Editing an antibody against a helix-turn-helix protein

A tyrosine, offering both an aromatic face and a hydrogen-bonding hydroxyl, sits on a helix of our target, a helix-turn-helix domain-containing protein from Lachnospiraceae. The binder is an antibody Fv. Every structure and binding effect here comes from computation, not experiment.

Target: MPQTSHPISSDQEHAVLTVLSVADVAEYLCVGKNRVYELLNTGKLKGFRIGVAWKISQVALEAYILDASKL

Starting design: VH: EVQLVQSGAEVKKPGESLRISCKGSGYEDDDYYFEWVRQMPGKGLEWMGDILLIAGITNYSPSFQGHVTISADKSISTAYLQWSSLKASDTAMYYCARIEVYKNSAMHYWGQGTLVTVSS VL: DIVMTQTPLSLPVTPGEPASISCKSSQSLLHKIFNIDLLTWYLQKPGQSPQLLIYWASNRDSGVPDRFSGSGSGTDFTLKISRVEAEDVGVYYCQNSGEGYFTFGQGTKLEIK

Computed backbone of the complex, before any changes:
């Protein structure tokens, strides 16, 4: 597991307002950024865009990990 | 300093294939798009599509989907725009531009353009 | 597809006078979560490649003179030049810079009369 922790608010709004970049997700999953872009492009990882920049909610990342772990 | 250098002008006949290039230079970050923009003689700018260099992921304008191929060679920071069979209506200036993903989604850097002339 | 409509298409101006260009999008360009309008303005001077003027509707790019200003939100945007100079001649384009596909307006040709 990466040693980097990301801030996660305990209130209801952290899932909407707490967003990760592609670089953040790559670091968390210990993979290259190109792999994260592929996951977003195929829809395996859910994200949204602001212009060309992908953003990934903490909830979407957790859902990806659960699904990939067959949980 | 970011610099985009495009391949030279082309004069072709209808039905011929063509690939033009756009090479990036200067300080590079892998998270950027090469954009392709067409400008027909005396006309405005038309976005054709782009490619995310780091992942090779392409996006096409619906007007150009299936009519051109966008590709890249990451090892030399170069994007390509390719036609399998040129038409006279492909006569235009073709610009490449760069959008840096972590900035403002604007085309800050532009190549000098490649003039393609398809004579009937 | 988001259609971008510019008016006027031709804009003759007297040097020193103000100029105003309208750009309307067929769909809102406002990203409500981040409160950013994904609308970009470019200038193409005669014989040159386009150059960035304004991003996110109202933010001047580095080196752009302060006589250029962008305003508007949602579907209605305006580029203003407070006092036109001879170097401002060219074609101005607005661009939808969001939602996966970019589209340009038709262009507004600014000329000195």
């Amino acid at each position: 597991m990466p040693q980097t922790s990301h801030p996660i608010s305990s209130d209801q709004e952290h899932a909407v307002l707490t967003v990760l970049s592609v670089a953040d997700v790559a670091e968390y999953l210990c993979v290259g950024k190109n792999r994260v872009y592929e996951l977003l492009n195929t829809g395996k990882l859910k994200g949204f865009r602001i212009g060309v920049a992908w953003k990934i909610s903490q909830v979407a990342l957790e859902a990806y990990i659960l699904d990939a772990s067959k949980l | 300093e970011v610099q985009l250098v495009q391949s030279g002008a082309e004069v072709k006949k209808p039905g011929e294939s063509l690939r033009i290039s756009c090479k990036g230079s200067g300080y590079e970050d892998d998270d950027y798009y090469f954009e392709w923009v067409r400008q027909m003689p005396g006309k405005g700018l038309e976005w054709m599509g782009d490619i995310l260099l780091i992942a090779g992921i392409t996006n096409y304008s619906p007007s150009f989907q299936g009519h051109v191929t966008i590709s890249a060679d990451k090892s030399i920071s170069t994007a390509y725009l390719q036609w399998s069979s040129l038409k006279a209506s492909d006569t235009a200036m073709y610009y490449c531009a760069r959008i840096e993903v972590y900035k403002n989604s604007a085309m800050h850097y532009w190549g000098q353009g490649t003039l393609v002339t398809v004579s009937s | 597809d988001i259609v971008m409509t510019q008016t006027p298409l031709s804009l003759p101006v007297t040097p020193g006078e103000p100029a105003s260009i309208s750009c309307k999008s067929s769909q809102s360009l406002l990203h409500k979560i981040f409160n950013i309008d994904l609308l970009t303005w470019y200038l193409q001077k005669p014989g040159q490649s386009p150059q960035l003027l304004i991003y996110w509707a109202s933010n001047r790019d580095s080196g752009v003179p302060d006589r250029f200003s962008g305003s508007g939100s949602g579907t209605d945007f305006t580029l203003k030049i407070s006092r036109v100079e001879a170097e401002d001649v060219g074609v101005y384009y607005c661009q939808n810079s969001g939602e996966g596909y970019f589209t340009f307006g038709q262009g507004t040709k600014l000329e000195i009369k």

Numbering runs sequentially along each chain. Binder residues are labelled VH or VL; unlabelled residues are the target's. At the start, VH CDR-H1 and CDR-H2 meet the helix bearing K33, N34, that tyrosine Y37, and N41. CDR-H3 and the VL loops meet strand residues F48, R49 and I50 and loop residues G51 and V52. Each mutant is made from, and compared with, the current lead, initially the starting design.

What does VH Y102->E do? Prediction: binding is stronger. This CDR-H3 tyrosine only grazes S21, V22, A23, K33 and Y37, whereas glutamate forms a salt bridge with K55. A matched charge is probably worth more than a loosely placed ring. The mutant becomes the current lead.

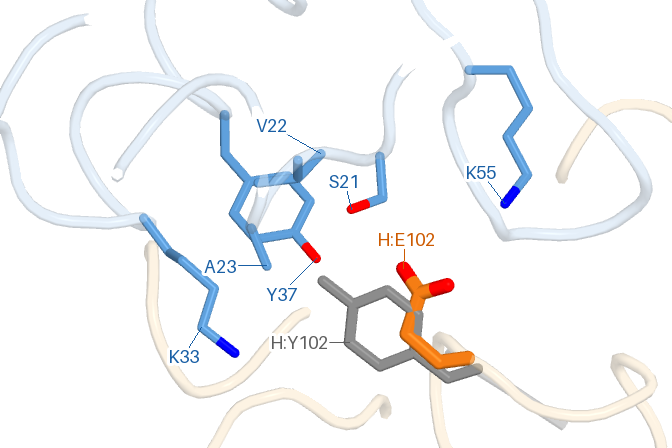
VH Y102->E near target K33, Y37 and K55, with the old side chain gray, the new one orange and target residues blue. The close-ups each come from a single predicted structure, whose polar contacts are dashed; the text goes by what most predictions agree on, which may be fewer bonds.

How does VH S105->A fare? Prediction: it ranks lower. The CDR-H3 serine rests against G51 and hydrogen-bonds to the V52 backbone. Alanine keeps the G51 contact but has no hydroxyl for the bond, a likely cost.

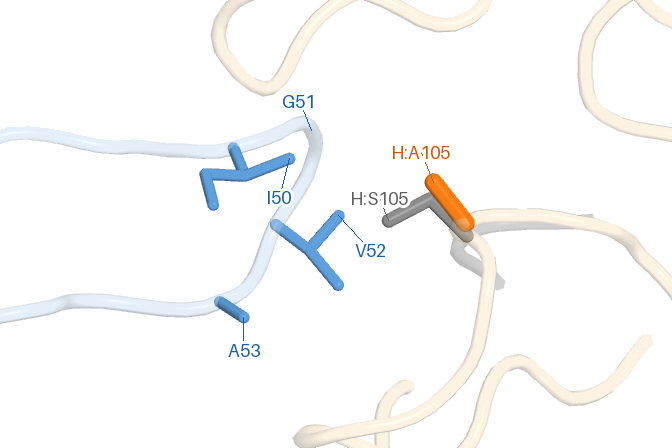
VH S105->A with target G51 and V52.

And VH S105->N? Prediction: binding is weaker. Asparagine preserves both of serine's contacts, while VL H31 loses F48. A hydrogen bond alone is evidently insufficient; serine's combination of smallness and polarity may matter.

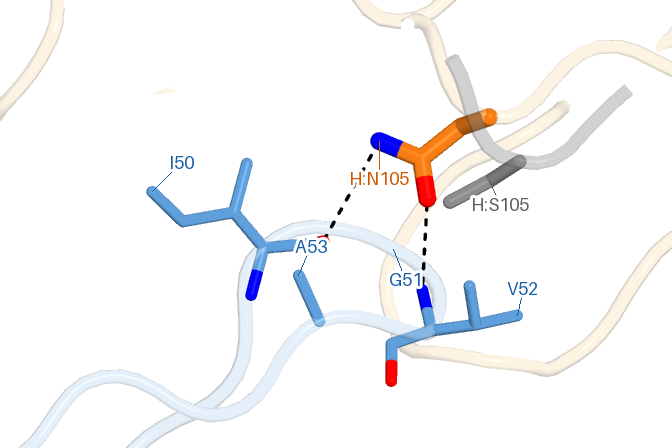
VH S105->N with target G51 and V52.

What about VL H31->D + VL E99->T? Prediction: the ranking is essentially unchanged, and the lead stays. In CDR-L1, aspartate keeps histidine's I50 contact but loses F48 and the R49 backbone hydrogen bond. In CDR-L3, threonine gives up faint contacts with R49 and G51. VH Y33 also loses its bond to R49. The contacts do not explain why these losses are tolerated.

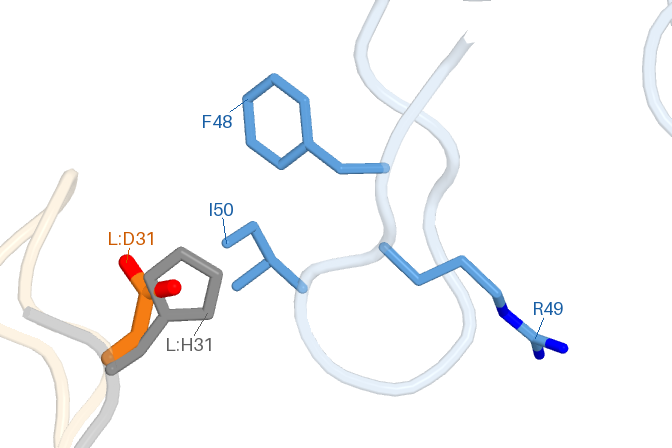
VL H31->D with target F48, R49 and I50.

Where does VH L52->F + VL H31->L + VL F34->G + VL G100->H land? Prediction: it ranks far lower. VH F52 still meets Y37, but VL L31 retains only I50, and glycine removes the VL F34 ring from F48 and I50. In CDR-L3, histidine forfeits the backbone hydrogen bond between VL G100 and G51. Lost nonpolar cover and backbone pairing could both contribute, though no edit is isolated here.

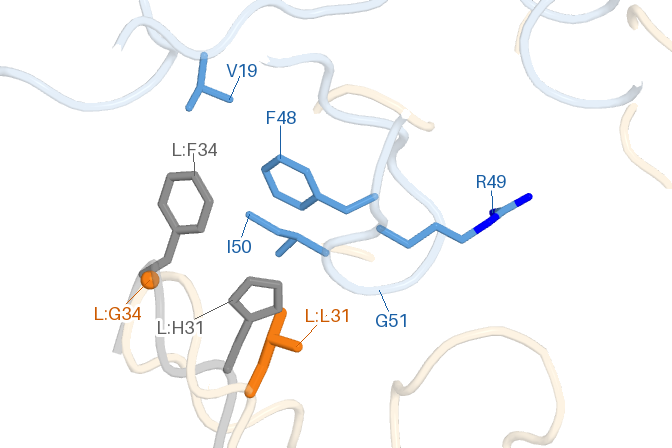
VL H31->L + VL F34->G with target F48, R49 and I50.

What follows from VH A55->I + VH S105->K + VL L38->Q + VL F102->Y? Prediction: a loss. VH I55 adds Y37 to alanine's N34 contact, and VL Q38 trades leucine's I50 contact for a hydrogen bond to the G51 backbone. VH K105 loses serine's hold, and VL Y102 merely brushes V52, where phenylalanine sat firmly. New hydrogen bonds apparently do not repay the lost packing.

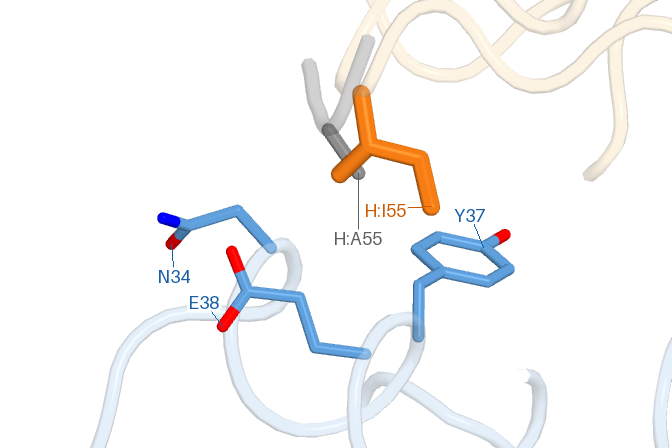
VH A55->I with target N34, Y37 and E38.

How about VL L38->M + VL G98->L? Prediction: a gain. In CDR-L1, methionine keeps leucine's nonpolar contact with I50. In CDR-L3, VL L98 makes a backbone-to-backbone hydrogen bond with G51, which glycine only skimmed. Leucine may steady the loop for that pairing, but the edits share the credit. Both enter the current lead.

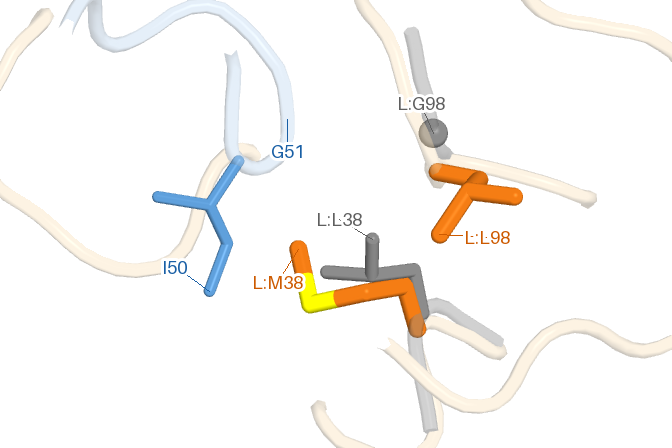
VL L38->M + VL G98->L with target I50 and G51, the old binder laid onto the new pose.

What happens with VL F34->N + VL M38->R + VL G100->S + VL F102->N? Prediction: binding is much weaker. VL F34 lay against F48, I50 and K55, VL M38 against I50, and VL F102 against V52; their polar replacements make glancing contact at most. VL S100 also loses the G51 backbone bond. Polar groups seem poor partners for this nonpolar patch.

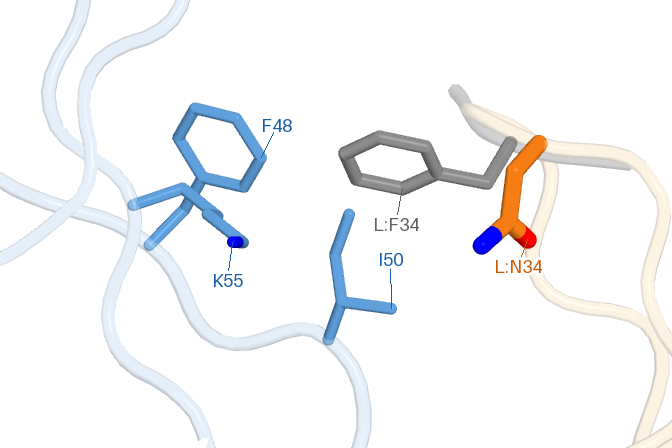
VL F34->N with target F48, I50 and K55.

What is the effect of VH K103->R + VL I36->L? Prediction: little difference, so neither is kept. Neither basic residue engages the target from CDR-H3, and leucine skims I50 from CDR-L1 just as isoleucine does. Both swaps conserve chemistry at the margin.

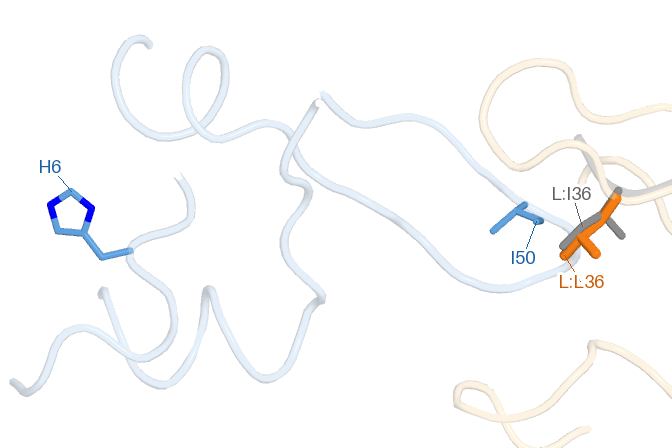
VL I36->L with target H6 and I50.

And VL N35->Y? Prediction: it ranks about level, and the lead stands. Neither residue at this CDR-L1 position makes lasting contact, so the added ring presumably finds no partner.

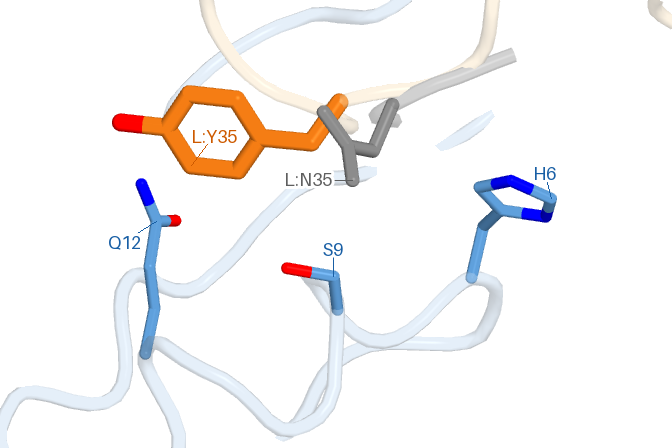
VL N35->Y with target H6, S9 and Q12.

How does VH E102->D + VL M38->P + VL L98->V + VL G100->Y do? Prediction: a large loss. The K55 salt bridge disappears, perhaps because aspartate is too short. Proline abandons I50, and VL V98 and VL Y100 both lose their backbone bonds to G51. Side-chain edits can thus undo main-chain contacts, although the blame cannot be divided.

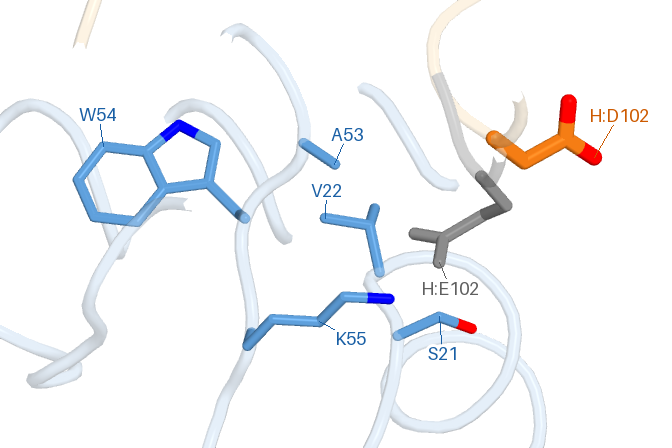
VH E102->D with target A53, W54 and K55.

What does VH L52->N bring? Prediction: it impairs binding. Asparagine still lies against Y37 from CDR-H2, the K33 salt bridge passes from VH D31 to VH D30, and VH I54 gains N34. These contacts offer no clear reason for the drop.

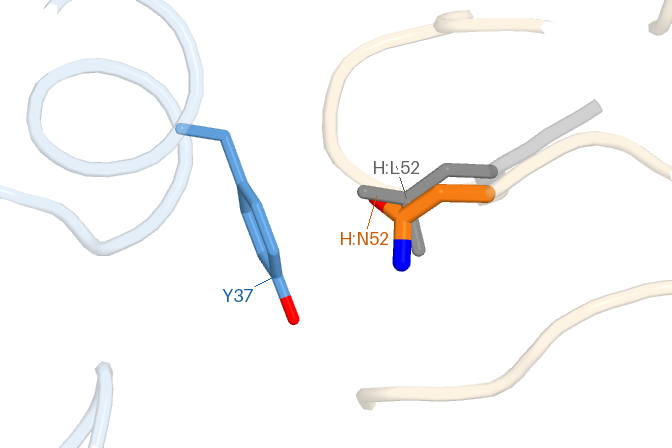
VH L52->N with target Y37.

And VH L52->F? Prediction: it ranks far lower. Phenylalanine also meets Y37, but VH A55 loses N34, VH I57 loses Y37 and VH I99 loses V52, despite new contacts elsewhere. The larger ring probably displaces its neighbours. This edit alone might account for much of the loss in the earlier mutant containing it.

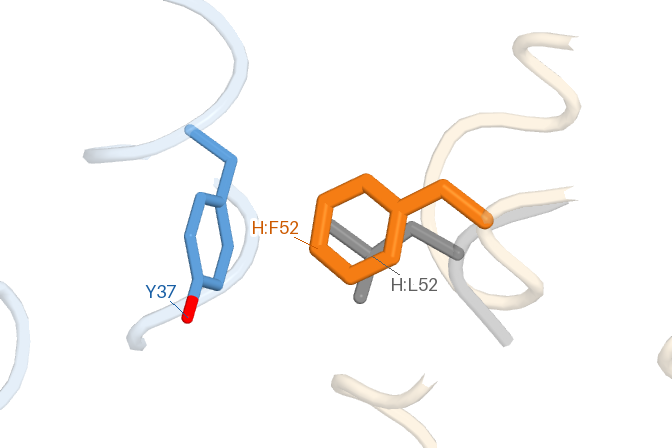
VH L52->F with target Y37.

What comes of VH Y33->L + VL I36->H? Prediction: binding is weaker. In CDR-H1, leucine keeps the V52 contact but cannot replace tyrosine's hydrogen bond to R49. Histidine drops a faint I50 contact, and VL F34 loses K55. The missing hydroxyl is a plausible cause, though untested alone.

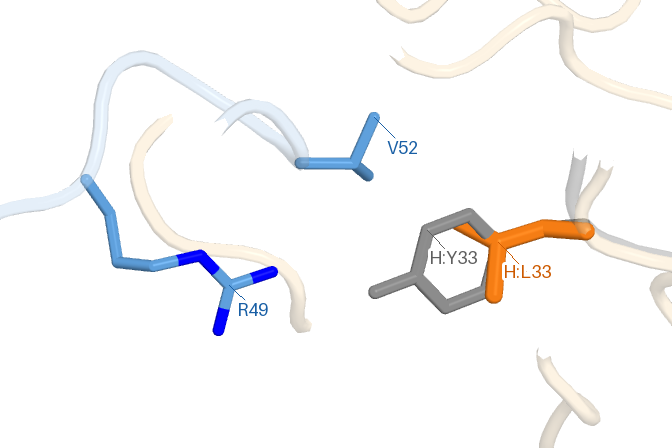
VH Y33->L with target R49 and V52.

Where does VH L52->N + VH L53->M + VH A106->G + VL A57->G land? Prediction: it improves binding, and all four enter the current lead. VH N52 stays against Y37; the other edited positions make no lasting contact before or after. VH D30 gains a salt bridge with K33, VH I54 gains N34, and VH N104 bonds to the I50 backbone. Meanwhile VH E102 loses K55, and VH S105 loses G51 and V52. Since VH L52->N alone ranks lower, its companions seem to matter, perhaps by reshaping the loops.

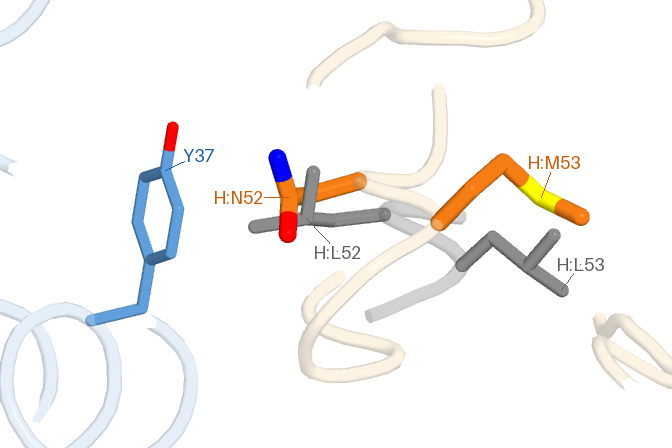
VH L52->N + VH L53->M with target Y37.

What about VH N52->L + VH G106->A + VL M38->L + VL L98->G? Prediction: it ranks lower. These reversions keep the edited positions' contacts with Y37 and I50, and VH S105 recovers its own. However, VL G98 loses the G51 backbone bond, VH N104 its I50 bond, and VH D30 its salt bridge. The arrangement they undo appears preferable as a whole.

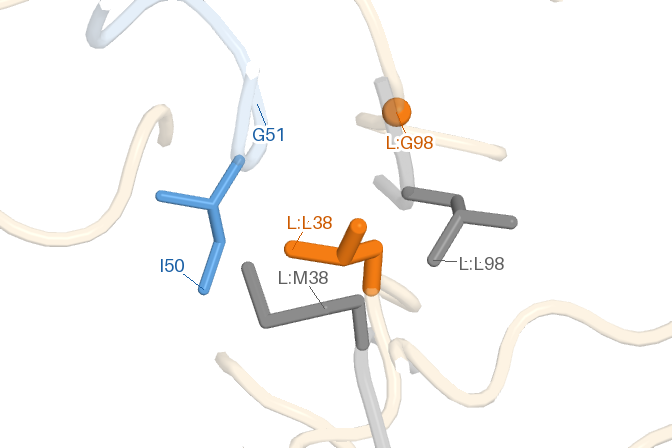
VL M38->L + VL L98->G with target I50 and G51.

How does VH A55->D + VL L98->R fare? Prediction: binding is far weaker. In CDR-H2, aspartate keeps Y37 and trades N34 for a hydrogen bond to N41, while VH I57 loses both Y37 and N41. Arginine loses the G51 backbone bond. Either new charge could be unsettling a close fit.

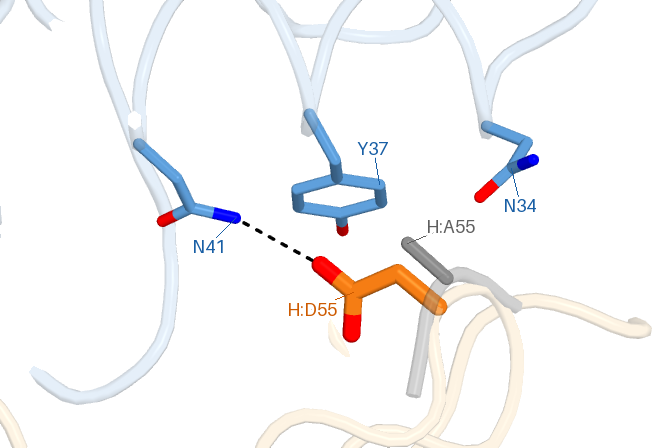
VH A55->D with target N34, Y37 and N41.

The best design overall carries VH L52->N + VH L53->M + VH Y102->E + VH A106->G + VL L38->M + VL A57->G + VL G98->L. Its predicted binding is much stronger than the start's, and its interface is modelled with confidence.

Final design: VH: EVQLVQSGAEVKKPGESLRISCKGSGYEDDDYYFEWVRQMPGKGLEWMGDINMIAGITNYSPSFQGHVTISADKSISTAYLQWSSLKASDTAMYYCARIEVEKNSGMHYWGQGTLVTVSS VL: DIVMTQTPLSLPVTPGEPASISCKSSQSLLHKIFNIDMLTWYLQKPGQSPQLLIYWGSNRDSGVPDRFSGSGSGTDFTLKISRVEAEDVGVYYCQNSLEGYFTFGQGTKLEIK

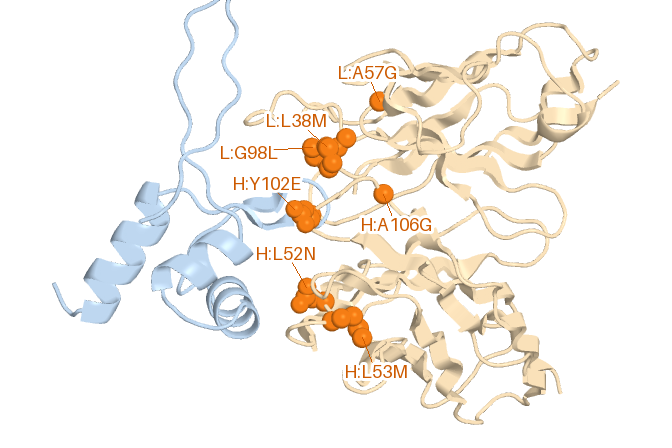
The final complex, target pale blue and binder pale orange, with side chains that differ from the start as orange spheres.

So what does this target want? Around Y37, the predictions favor modest side chains: VH N52 with its companion edits, and nonpolar VH I54, VH A55 and VH I57. They favor an acid near K33, here VH D30, and the hydroxyl of VH Y33 at R49. Across F48, I50 and V52 they favor aromatic or aliphatic cover from VL F34, VL M38, VL F102 and VH I99. The target's backbone is paired too, at G51 by VL S97, VL L98 and VL G100, and at I50 and V52 by VH N104. VH E102 and VH S105 are favored in the mutants that test them singly, although their contacts fade in the final model.

The predictions disfavor phenylalanine at VH 52, and combinations that put polar or charged groups on the nonpolar patch, add charges at VH 55 and VL 98, or replace VL G100. They also favor judging edits together, since one that ranks lower alone can belong to the best design.